# Editing a minibinder against LptC

The target was the LPS export ABC transporter periplasmic protein LptC from Ichthyobacterium seriolicida.

Target sequence: MSCENNIEEIDKIIDISEMRTNYAKSLNLVYTDSGRVKVRFKTPEVIAFDKKEEPYREFPKGIEVSVFNDEVEGAANFIKSNYAKEYTTKGFLELKSNVIIINSKGDTIYTEELFWDRVTKKIYSEDLVKISSKNETLIGKNGFEAPDDMSTYNLKGISGDINME

Starting binder, 78 residues: MKYSEAKKIAEETAKELGLEPADRPPMPPPTDKKTAATFDYVNKDTGQRMQVELYEVGEEGDEPLYAIVTMEYKYEYR

Co-folded model of the target and the binder:
């Protein structure tokens, strides 16, 4: 049961799914292992630009990603944006417009722009970010940086309580 | 899961969605990916499609075990 529901499950769906077309609508991807759903990826629209020097996929109407584990009913992690762009060879993801990330502990990140570097396993933003937890809300007026598991975070231009409880 | 279980899930899901096996021949491009099998389904009236890809993730005894990726979508833009 260890580790099957971490952020690496998103990499499996991104890395192992093959698109056989440049364009798709109402895409719903489900990764299932051992008879259990691990990841669901949904987008209203995806456009692939495979012949570029730097190949990428664009999601003009955003994405929703749900990550599941065996210990919690429903999604353990959730990622949503109204726009996304993925540079497939670089392992780099750009999320824009109403970006929401909820981790398995219920902490919510809200921002308008967020970058996810899957090689360095970090997420970051230079835009205003709000992080809500059970007991507090923190604002980084100049952004933040964190590991992609959101175990810690470094806020820039801090407002609110620095003790992240 | 075993290959037969994955295939059965794909067939049952396609039936529930009103999809028939696709008559499409294409092999994916050579990509070094470890795709073991692909099942493709379509509803010719609506254009809805489903593709199921199997990936070997382990074994039980001498029999390979698979994870699957199910992709449902509409329309191909060309």
């Amino acid at each position: 049961m260890s580790c099957e529901n971490n952020i690496e499950e998103i990499d499996k769906i991104i890395d192992i799914s093959e698109m056989r077309t440049n364009y798709a609508k109402s895409l719903n991807l489900v990764y299932t292992d051992s008879g259990r759903v691990k990841v669901r990826f949904k987008t209203p629209e995806v456009i692939a630009f495979d012949k570029k020097e730097e190949p990428y996929r664009e999601f003009p109407k955003g994405i929703e990603v749900s990550v599941f584990n065996d210990e919690v009913e429903g999604a353990a992690n959730f990622i949503k944006s109204n726009y996304a762009k993925e540079y497939t060879t670089k392992g780099f993801l750009e999320l824009k417009s109403n970006v929401i990330i909820i981790n398995s502990k219920g902490d919510t990140i809200y921002t308008e722009e967020l970058f996810w570097d899957r090689v360095t396993k970090k997420i970051y933003s230079e835009d205003l970010v709000k992080i809500s937890s059970k007991n507090e809300t923190l604002i980084g007026k100049n952004g933040f940086e964190a590991p992609d598991d959101m175990s810690t975070y470094n806020l820039k231009g801090i407002s609110g309580d620095i003790n992240m409880e | 899961m075993k290959y037969s279980e994955a295939k059965k899930i794909a067939e049952e899901t396609a039936k529930e969605l009103g999809l028939e096996p696709a008559d499409r021949p294409p092999m994916p491009p050579p990509t070094d990916k470890k795709t073991a099998a692909t099942f493709d389904y379509v509803n010719k009236d609506t254009g809805q499609r489903m593709q199921v890809e199997l990936y070997e993730v382990g074994e039980e005894g001498d029999e390979p075990l698979y994870a699957i990726v199910t992709m449902e979508y509409k329309y191909e833009y060309r």

All structures and binding effects described here were computed, not measured.

## P28Y, T38Q and Y66R

Following P28Y, T38Q and Y66R, predicted affinity fell sharply relative to the starting design, which remained the current lead. The binder's Pro28 had rested against target Arg20, while its Thr38 and Tyr66 only grazed target Arg20 and Asp33, respectively. The mutant could not be placed reliably, and no single edit could be blamed.

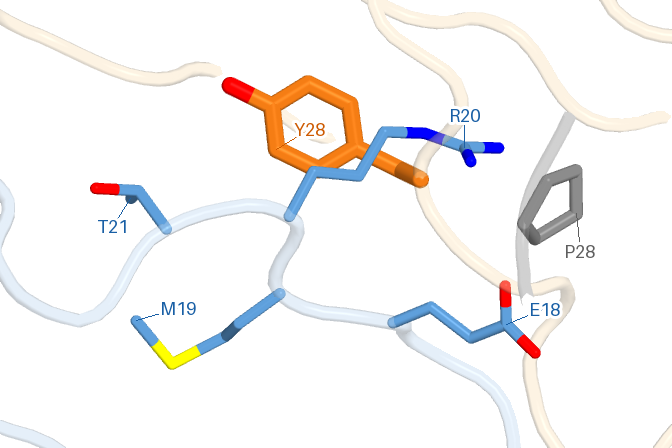
P28Y, overlaid on the earlier pose near target Met19, Arg20 and Thr21, with the old side chain gray, the new one orange and target residues blue. Each close-up shows one of several predicted models, with close polar atoms joined by dashes; the description keeps to bonds found in a majority of the models.

## A67K

The A67K change hurt predicted binding and was dropped. Ala67, on the binder's third strand, had lain against target Tyr31 and Asp33. Lysine formed a salt bridge with Asp33 but lost Tyr31, and the binder adopted a different pose. The charge pair apparently did not make up for the close fit of a small side chain.

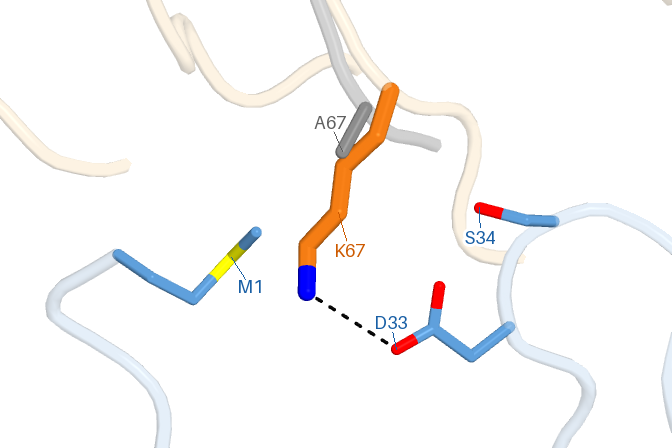
A67K near target Asp33 and Ser34, with the old binder overlaid on the new pose.

## Y66K

Y66K gave a far worse predicted binder, so the current lead stood. Binder Tyr66 had only brushed target Asp33, yet lysine left no dependable pose. So faint a contact did not explain the loss; the ring may have supported the binder's own fold.

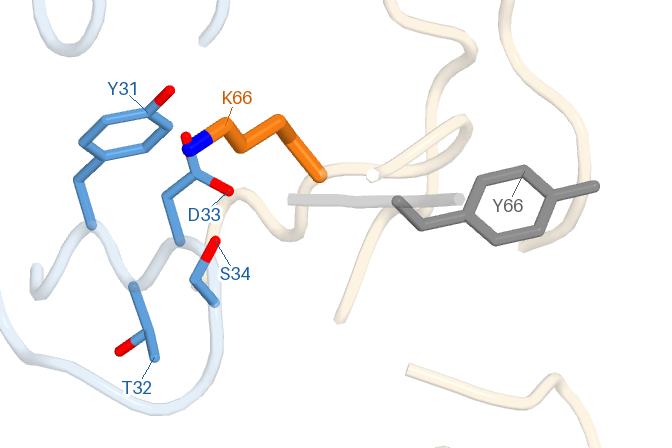
Y66K, overlaid on the earlier pose beside target Tyr31, Thr32 and Asp33.

## R24A

Taken on its own, R24A appeared binding-neutral in the prediction and was not kept. The binder's loop residue Arg24 had scarcely reached target Arg20. Alanine settled against that arginine, as did binder Pro25, but the added contact brought no evident benefit.

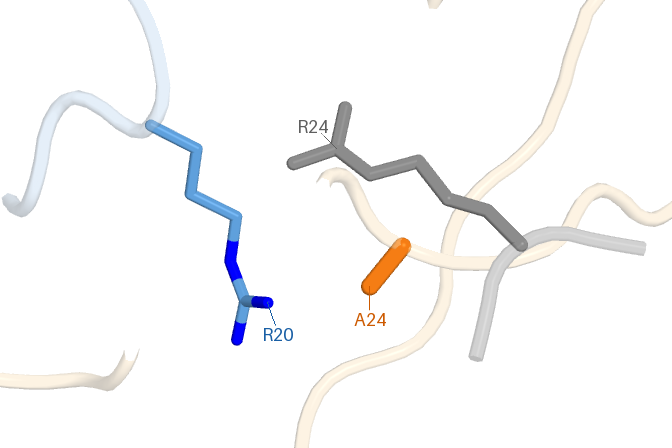
R24A beside target Arg20.

## P28Y, K33R and V69W

The form with P28Y, K33R and V69W was predicted to perform worse than the current lead and was discarded. Binder Val69 had touched target Ile16, whereas tryptophan spread across Lys12, Ile13, Leu29, Val30 and Tyr31. In the binder's loop, Tyr28 lost proline's contact with target Arg20, and Arg33 found no lasting partner. A broader footprint at one position did not ensure a better design.

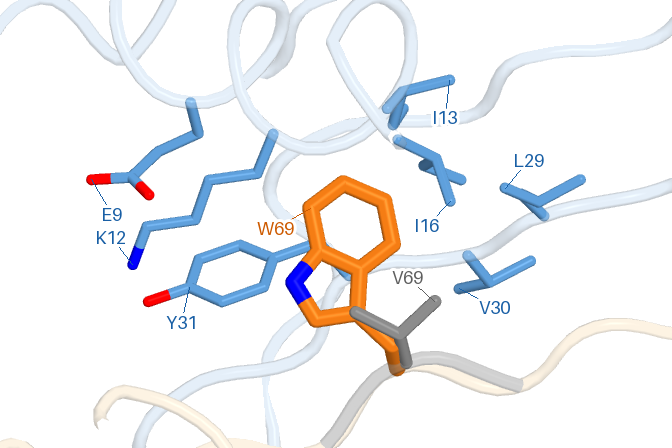
V69W among target Lys12, Ile13, Leu29, Val30 and Tyr31.

## I68A, E72V and Y73S

With I68A, E72V and Y73S, the binder's expected affinity fell, and the edits were dropped. Binder positions 68 and 72 kept their backbone hydrogen bonds to target Thr32 and Asn28. However, Ala68 lost isoleucine's side-chain contact with Thr32, and Ser73 touched only target Leu27, where tyrosine had also covered Ala24. The strands still paired, so reduced packing was a plausible cause.

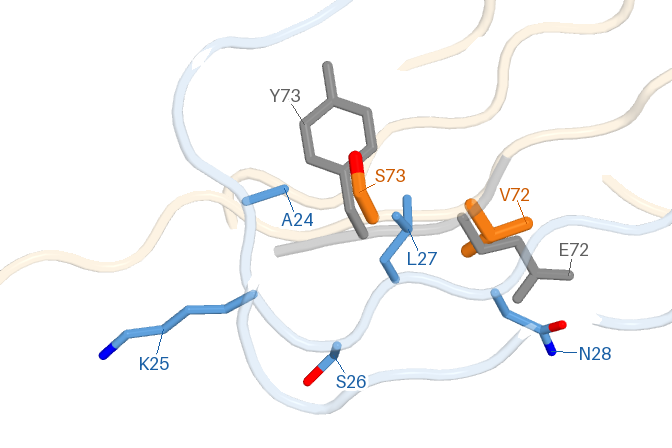
Y73S and E72V along target Ala24 to Asn28.

## Y55L, E76S and Y77L

Predicted affinity was maintained following Y55L, E76S and Y77L, leaving the current lead in place. Binder Tyr55, on the second strand, had touched target Ile16 and hydrogen-bonded to its backbone; leucine met Tyr31 instead. Binder Leu77 gave up tyrosine's contact with target Tyr23, while Ser76 lay against Tyr23 and Lys25. Gains and losses may have cancelled.

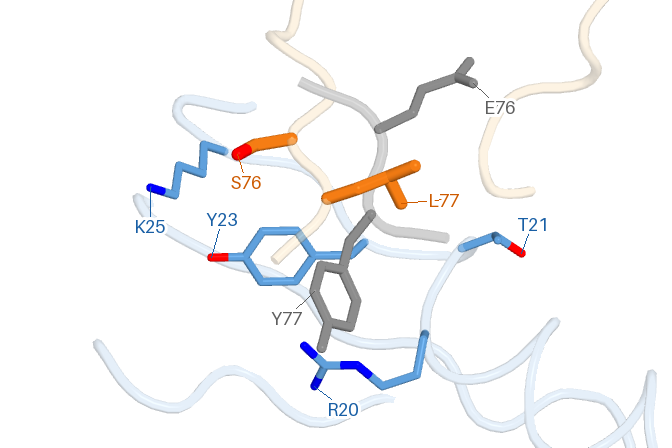
E76S and Y77L near target Thr21, Tyr23 and Lys25.

## Q51D, Y55T and Y77V

Together, Q51D, Y55T and Y77V hurt modelled binding and were set aside. Binder Asp51 and Thr55 still touched target Arg20 and Ile16, respectively, but without their predecessors' hydrogen bonds, and Val77 lost target Tyr23. A new salt bridge from binder Asp40 to target Arg20 seemingly could not compensate for the shorter side chains.

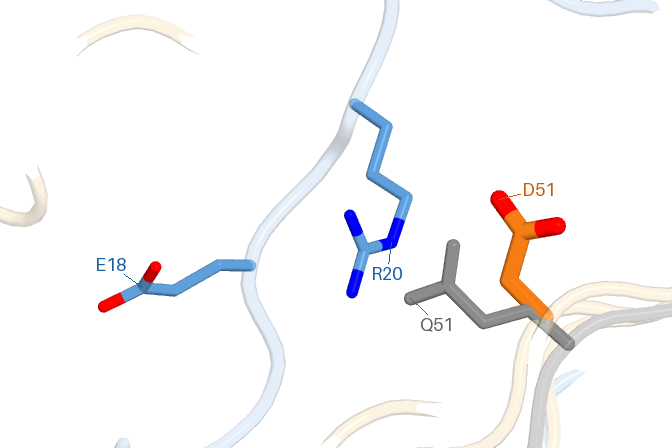
Q51D near target Glu18 and Arg20.

## T38W, A67L and Y77W

T38W, A67L and Y77W made a much worse predicted binder, which was not retained. All enlarged the binder's side chains, at positions facing target Arg20, Tyr31 with Asp33, and Tyr23, respectively. No credible pose emerged. Crowding at position 67 would fit the A67K result, but either tryptophan could also have been responsible.

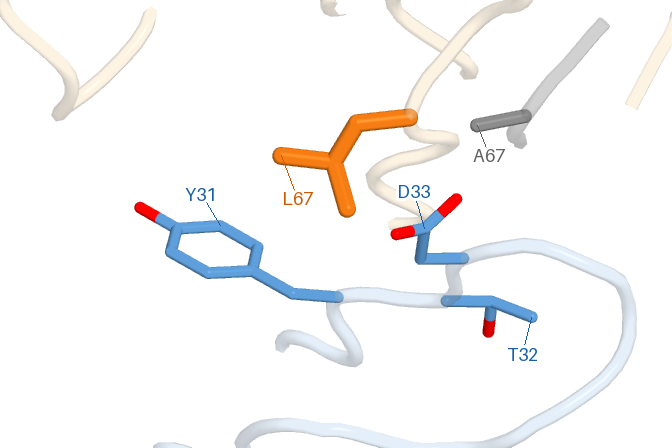
A67L beside target Tyr31, Thr32 and Asp33.

## R24K

By itself, R24K appeared to favor predicted binding, and this mutant became the current lead. Binder Arg24 had grazed target Arg20, whereas lysine made no persistent target contact, and the pose shifted. Local contacts did not explain the gain. Since alanine had been neutral here, simply removing arginine did not explain it either.

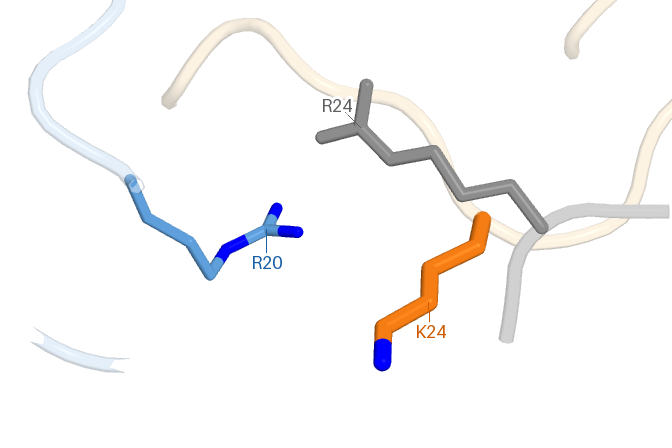
R24K near target Arg20, with the old binder overlaid on the new pose.

## P26L

The P26L form performed worse than the current lead in the prediction and was dropped. The binder's loop residue Pro26 had lightly touched target Asn22; leucine had no stable partner. The pose moved, bringing binder Met27, Pro28 and Gln51 to target Arg20 but separating binder Val69 from target Leu29. Proline's rigidity may have held the loop in a useful shape.

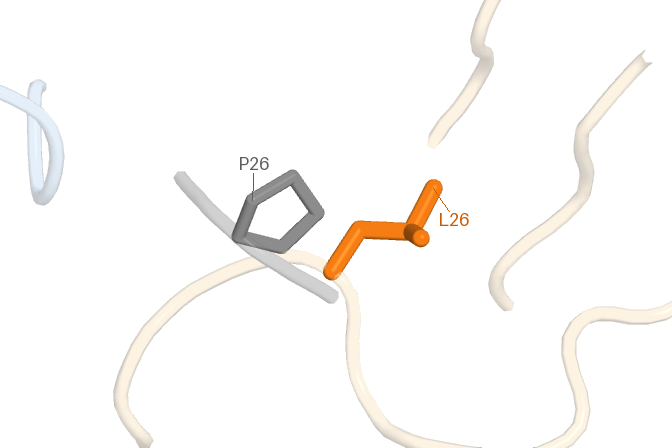
P26L, with the old binder overlaid on the new pose and no target residue near enough to draw.

## A67S, V69L and K74I

With A67S, V69L and K74I, expected affinity rose, and all were carried forward. Binder Ser67 preserved alanine's contacts with target Tyr31 and Asp33 and added a hydrogen bond to Tyr31. Binder Leu69 covered target Leu29 and Tyr31, as valine had in the current lead, and Ile74 kept the backbone pairing with target Lys25. Binder Pro28 also gained a backbone hydrogen bond to target Arg57. Serine offered a polar group with little bulk, though its contribution was not isolated.

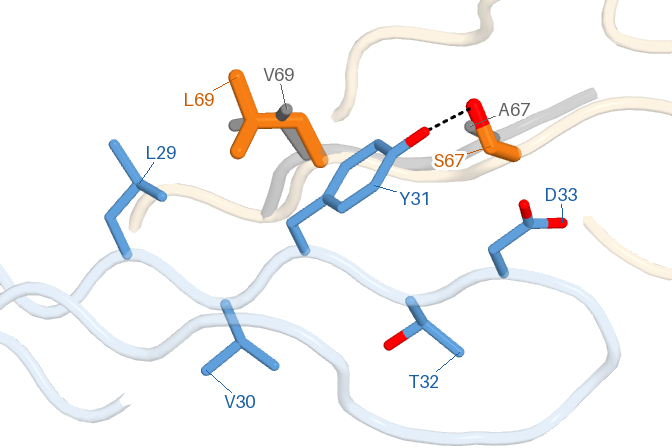
A67S and V69L along target Leu29 to Asp33.

## S67E, M71R and E72Q

Following S67E, M71R and E72Q, predicted affinity dropped far below that of the current lead, which stood. No trustworthy pose was found. In the earlier arrangement, binder Glu67 would have faced the like-charged target Asp33, and Arg71 would have put a charge where methionine met target Leu27 and Leu29. Either mismatch could have mattered. Binder Glu72 had paired with target Asn28 through its backbone.

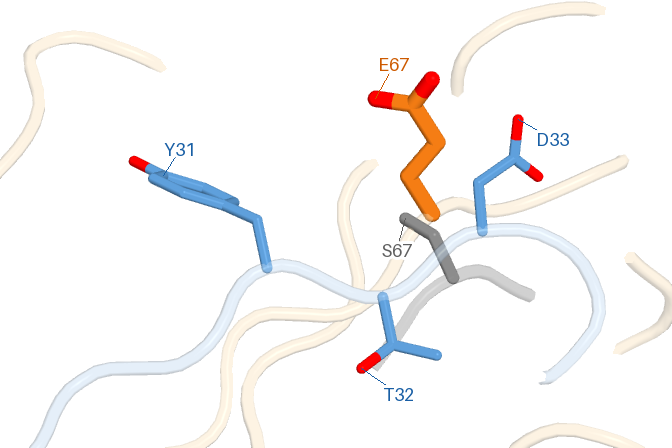
S67E beside target Tyr31, Thr32 and Asp33.

## S67P, E72I and I74K

The combination of S67P, E72I and I74K severely hurt predicted binding and was abandoned. Binder positions 72 and 74 kept their backbone bonds, and Pro67 still touched target Tyr31 and Asp33, but without the hydrogen bond to Tyr31. Binder Leu65 and Glu76 newly met target Ser34 and Lys25, respectively. Proline, which fits poorly in strands, was the likeliest cause, especially as earlier leads had carried Lys74.

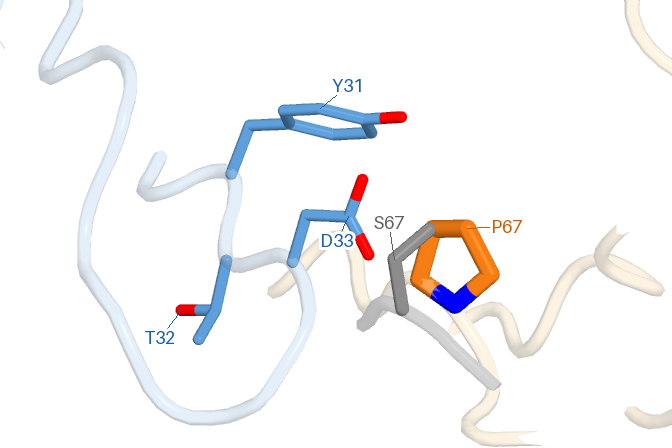
S67P beside target Tyr31, Thr32 and Asp33.

## I68V, E72S and Y75K

I68V, E72S and Y75K yielded a worse predicted binder and were not adopted. Backbone pairing survived at binder positions 68 and 72, but Lys75 only skimmed target Tyr23, where tyrosine had lain against Asn22 and Tyr23. The pose shifted: binder Glu76 reached target Lys25, while the binder's loop lost its bond from Pro28 to target Arg57 and its contact from Pro30 to target Leu29. The ring may have steadied this end of the strand.

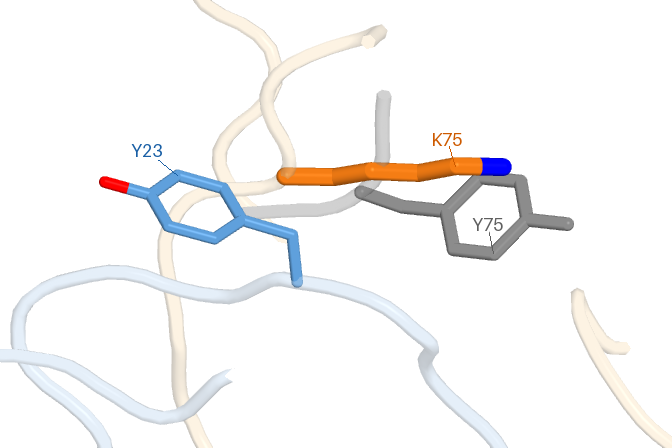
Y75K beside target Tyr23, with the old binder overlaid on the new pose.

## E72Q

Taken alone, E72Q appeared neutral for predicted binding, so the binder kept Glu72. Both residues paired with target Asn28 through the backbone, which suggested that charge mattered little here. This also pointed to S67E or M71R in the earlier mutant that contained E72Q.

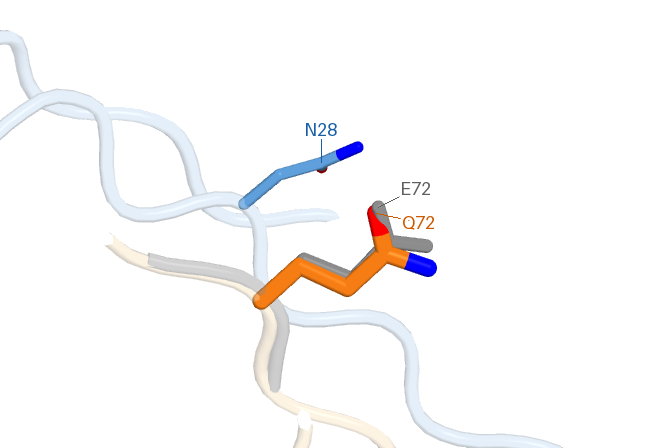
E72Q opposite target Asn28.

## L69A, E72Q and E76Q

The form carrying L69A, E72Q and E76Q was predicted to perform on a par with the current lead and did not replace it. Binder Ala69 lost leucine's packing against target Leu29 and Tyr31. Binder Gln72 and Gln76 preserved the backbone pairing, Gln76 added contact with target Lys25, and binder Arg78 gained a backbone hydrogen bond to target Arg20. These gains may have offset the smaller side chain.

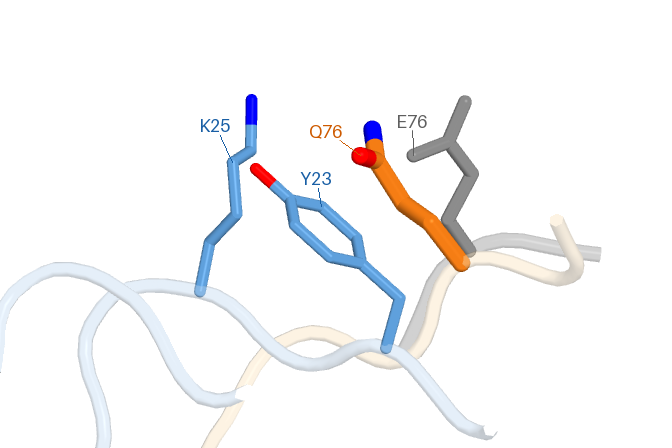
E76Q beside target Tyr23 and Lys25.

## P30F, K33R and E72T

Once the binder carried P30F, K33R and E72T, its expected affinity rose, and the edits were kept. The binder's loop residue Pro30 had touched only target Leu29. Phenylalanine reached Leu27, Leu29, Phe41 and Arg57, and its backbone hydrogen-bonded to Arg57. Binder Arg33 turned a glancing contact with target Tyr31 into a hydrogen bond, while Thr72 maintained the strand pairing. Binder Pro28 and Tyr55 also gained contacts with target Asp50 and Tyr31, respectively. Covering a hydrophobic patch with an aromatic ring was an attractive explanation, but no edit was tested alone.

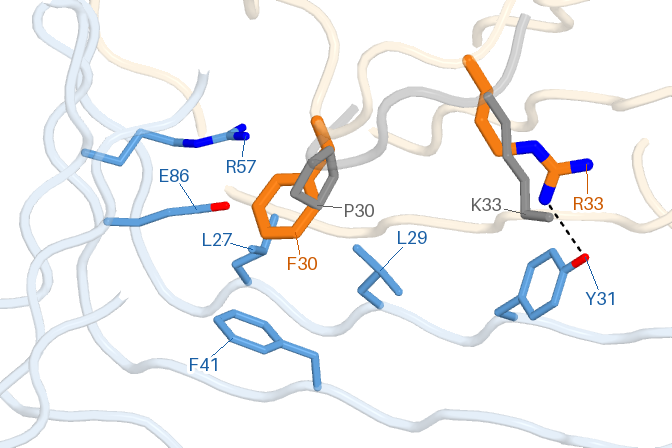
P30F and K33R near target Leu27, Leu29, Tyr31, Phe41 and Arg57.

## The final design

This last mutant was the best overall, with a confidently modelled interface and far better predicted binding than the start. It carried R24K, P30F, K33R, A67S, V69L, E72T and K74I.

Final sequence: MKYSEAKKIAEETAKELGLEPADKPPMPPFTDRKTAATFDYVNKDTGQRMQVELYEVGEEGDEPLYSILTMTYIYEYR

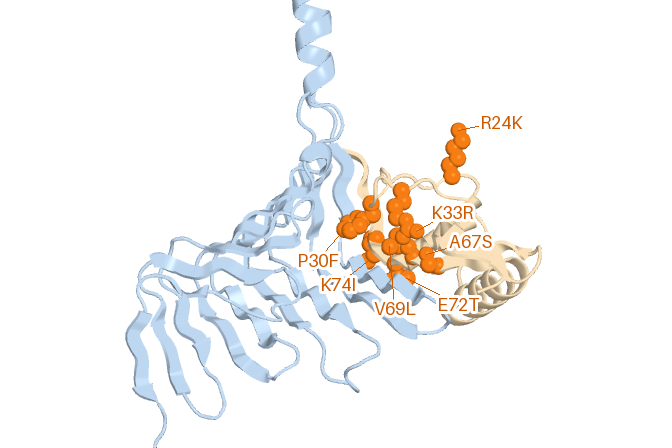
The final complex, with the target pale blue, the binder pale orange and side chains that differ from the start as orange spheres.

## What this target wants from a binder

The predictions favored a binder strand paired alongside the target's, with binder positions 68, 70, 72, 74 and 76 making backbone hydrogen bonds to target Thr32, Val30, Asn28, Lys25 and Tyr23, respectively. Side-chain identity seemed flexible at 72 and 76.

Between these positions, the favored side chains were hydrophobic or aromatic. Binder Met71 covered target Leu27 and Leu29, Tyr73 covered Ala24 and Leu27, and Tyr75 met Asn22. Leu69 lay against target Leu29 and Tyr31, although alanine was tolerated there alongside other edits. Position 67 suited a small residue, with serine able to hydrogen-bond to target Tyr31.

In the binder's loop, the best model combined Phe30 over target Leu27, Leu29 and Phe41 with backbone bonds to target Arg57 and a hydrogen bond from Arg33 to target Tyr31. Lysine was preferred at binder position 24, for unclear reasons.

Single edits argued against lysine at binder position 66 or 67 and leucine at 26. Combined edits suggested, less firmly, avoiding bulk, negative charge or proline at 67, charge at 71, tyrosine at 28, and loss of the rings at 73 and 75. New salt bridges or wider contacts did not reliably improve predicted binding.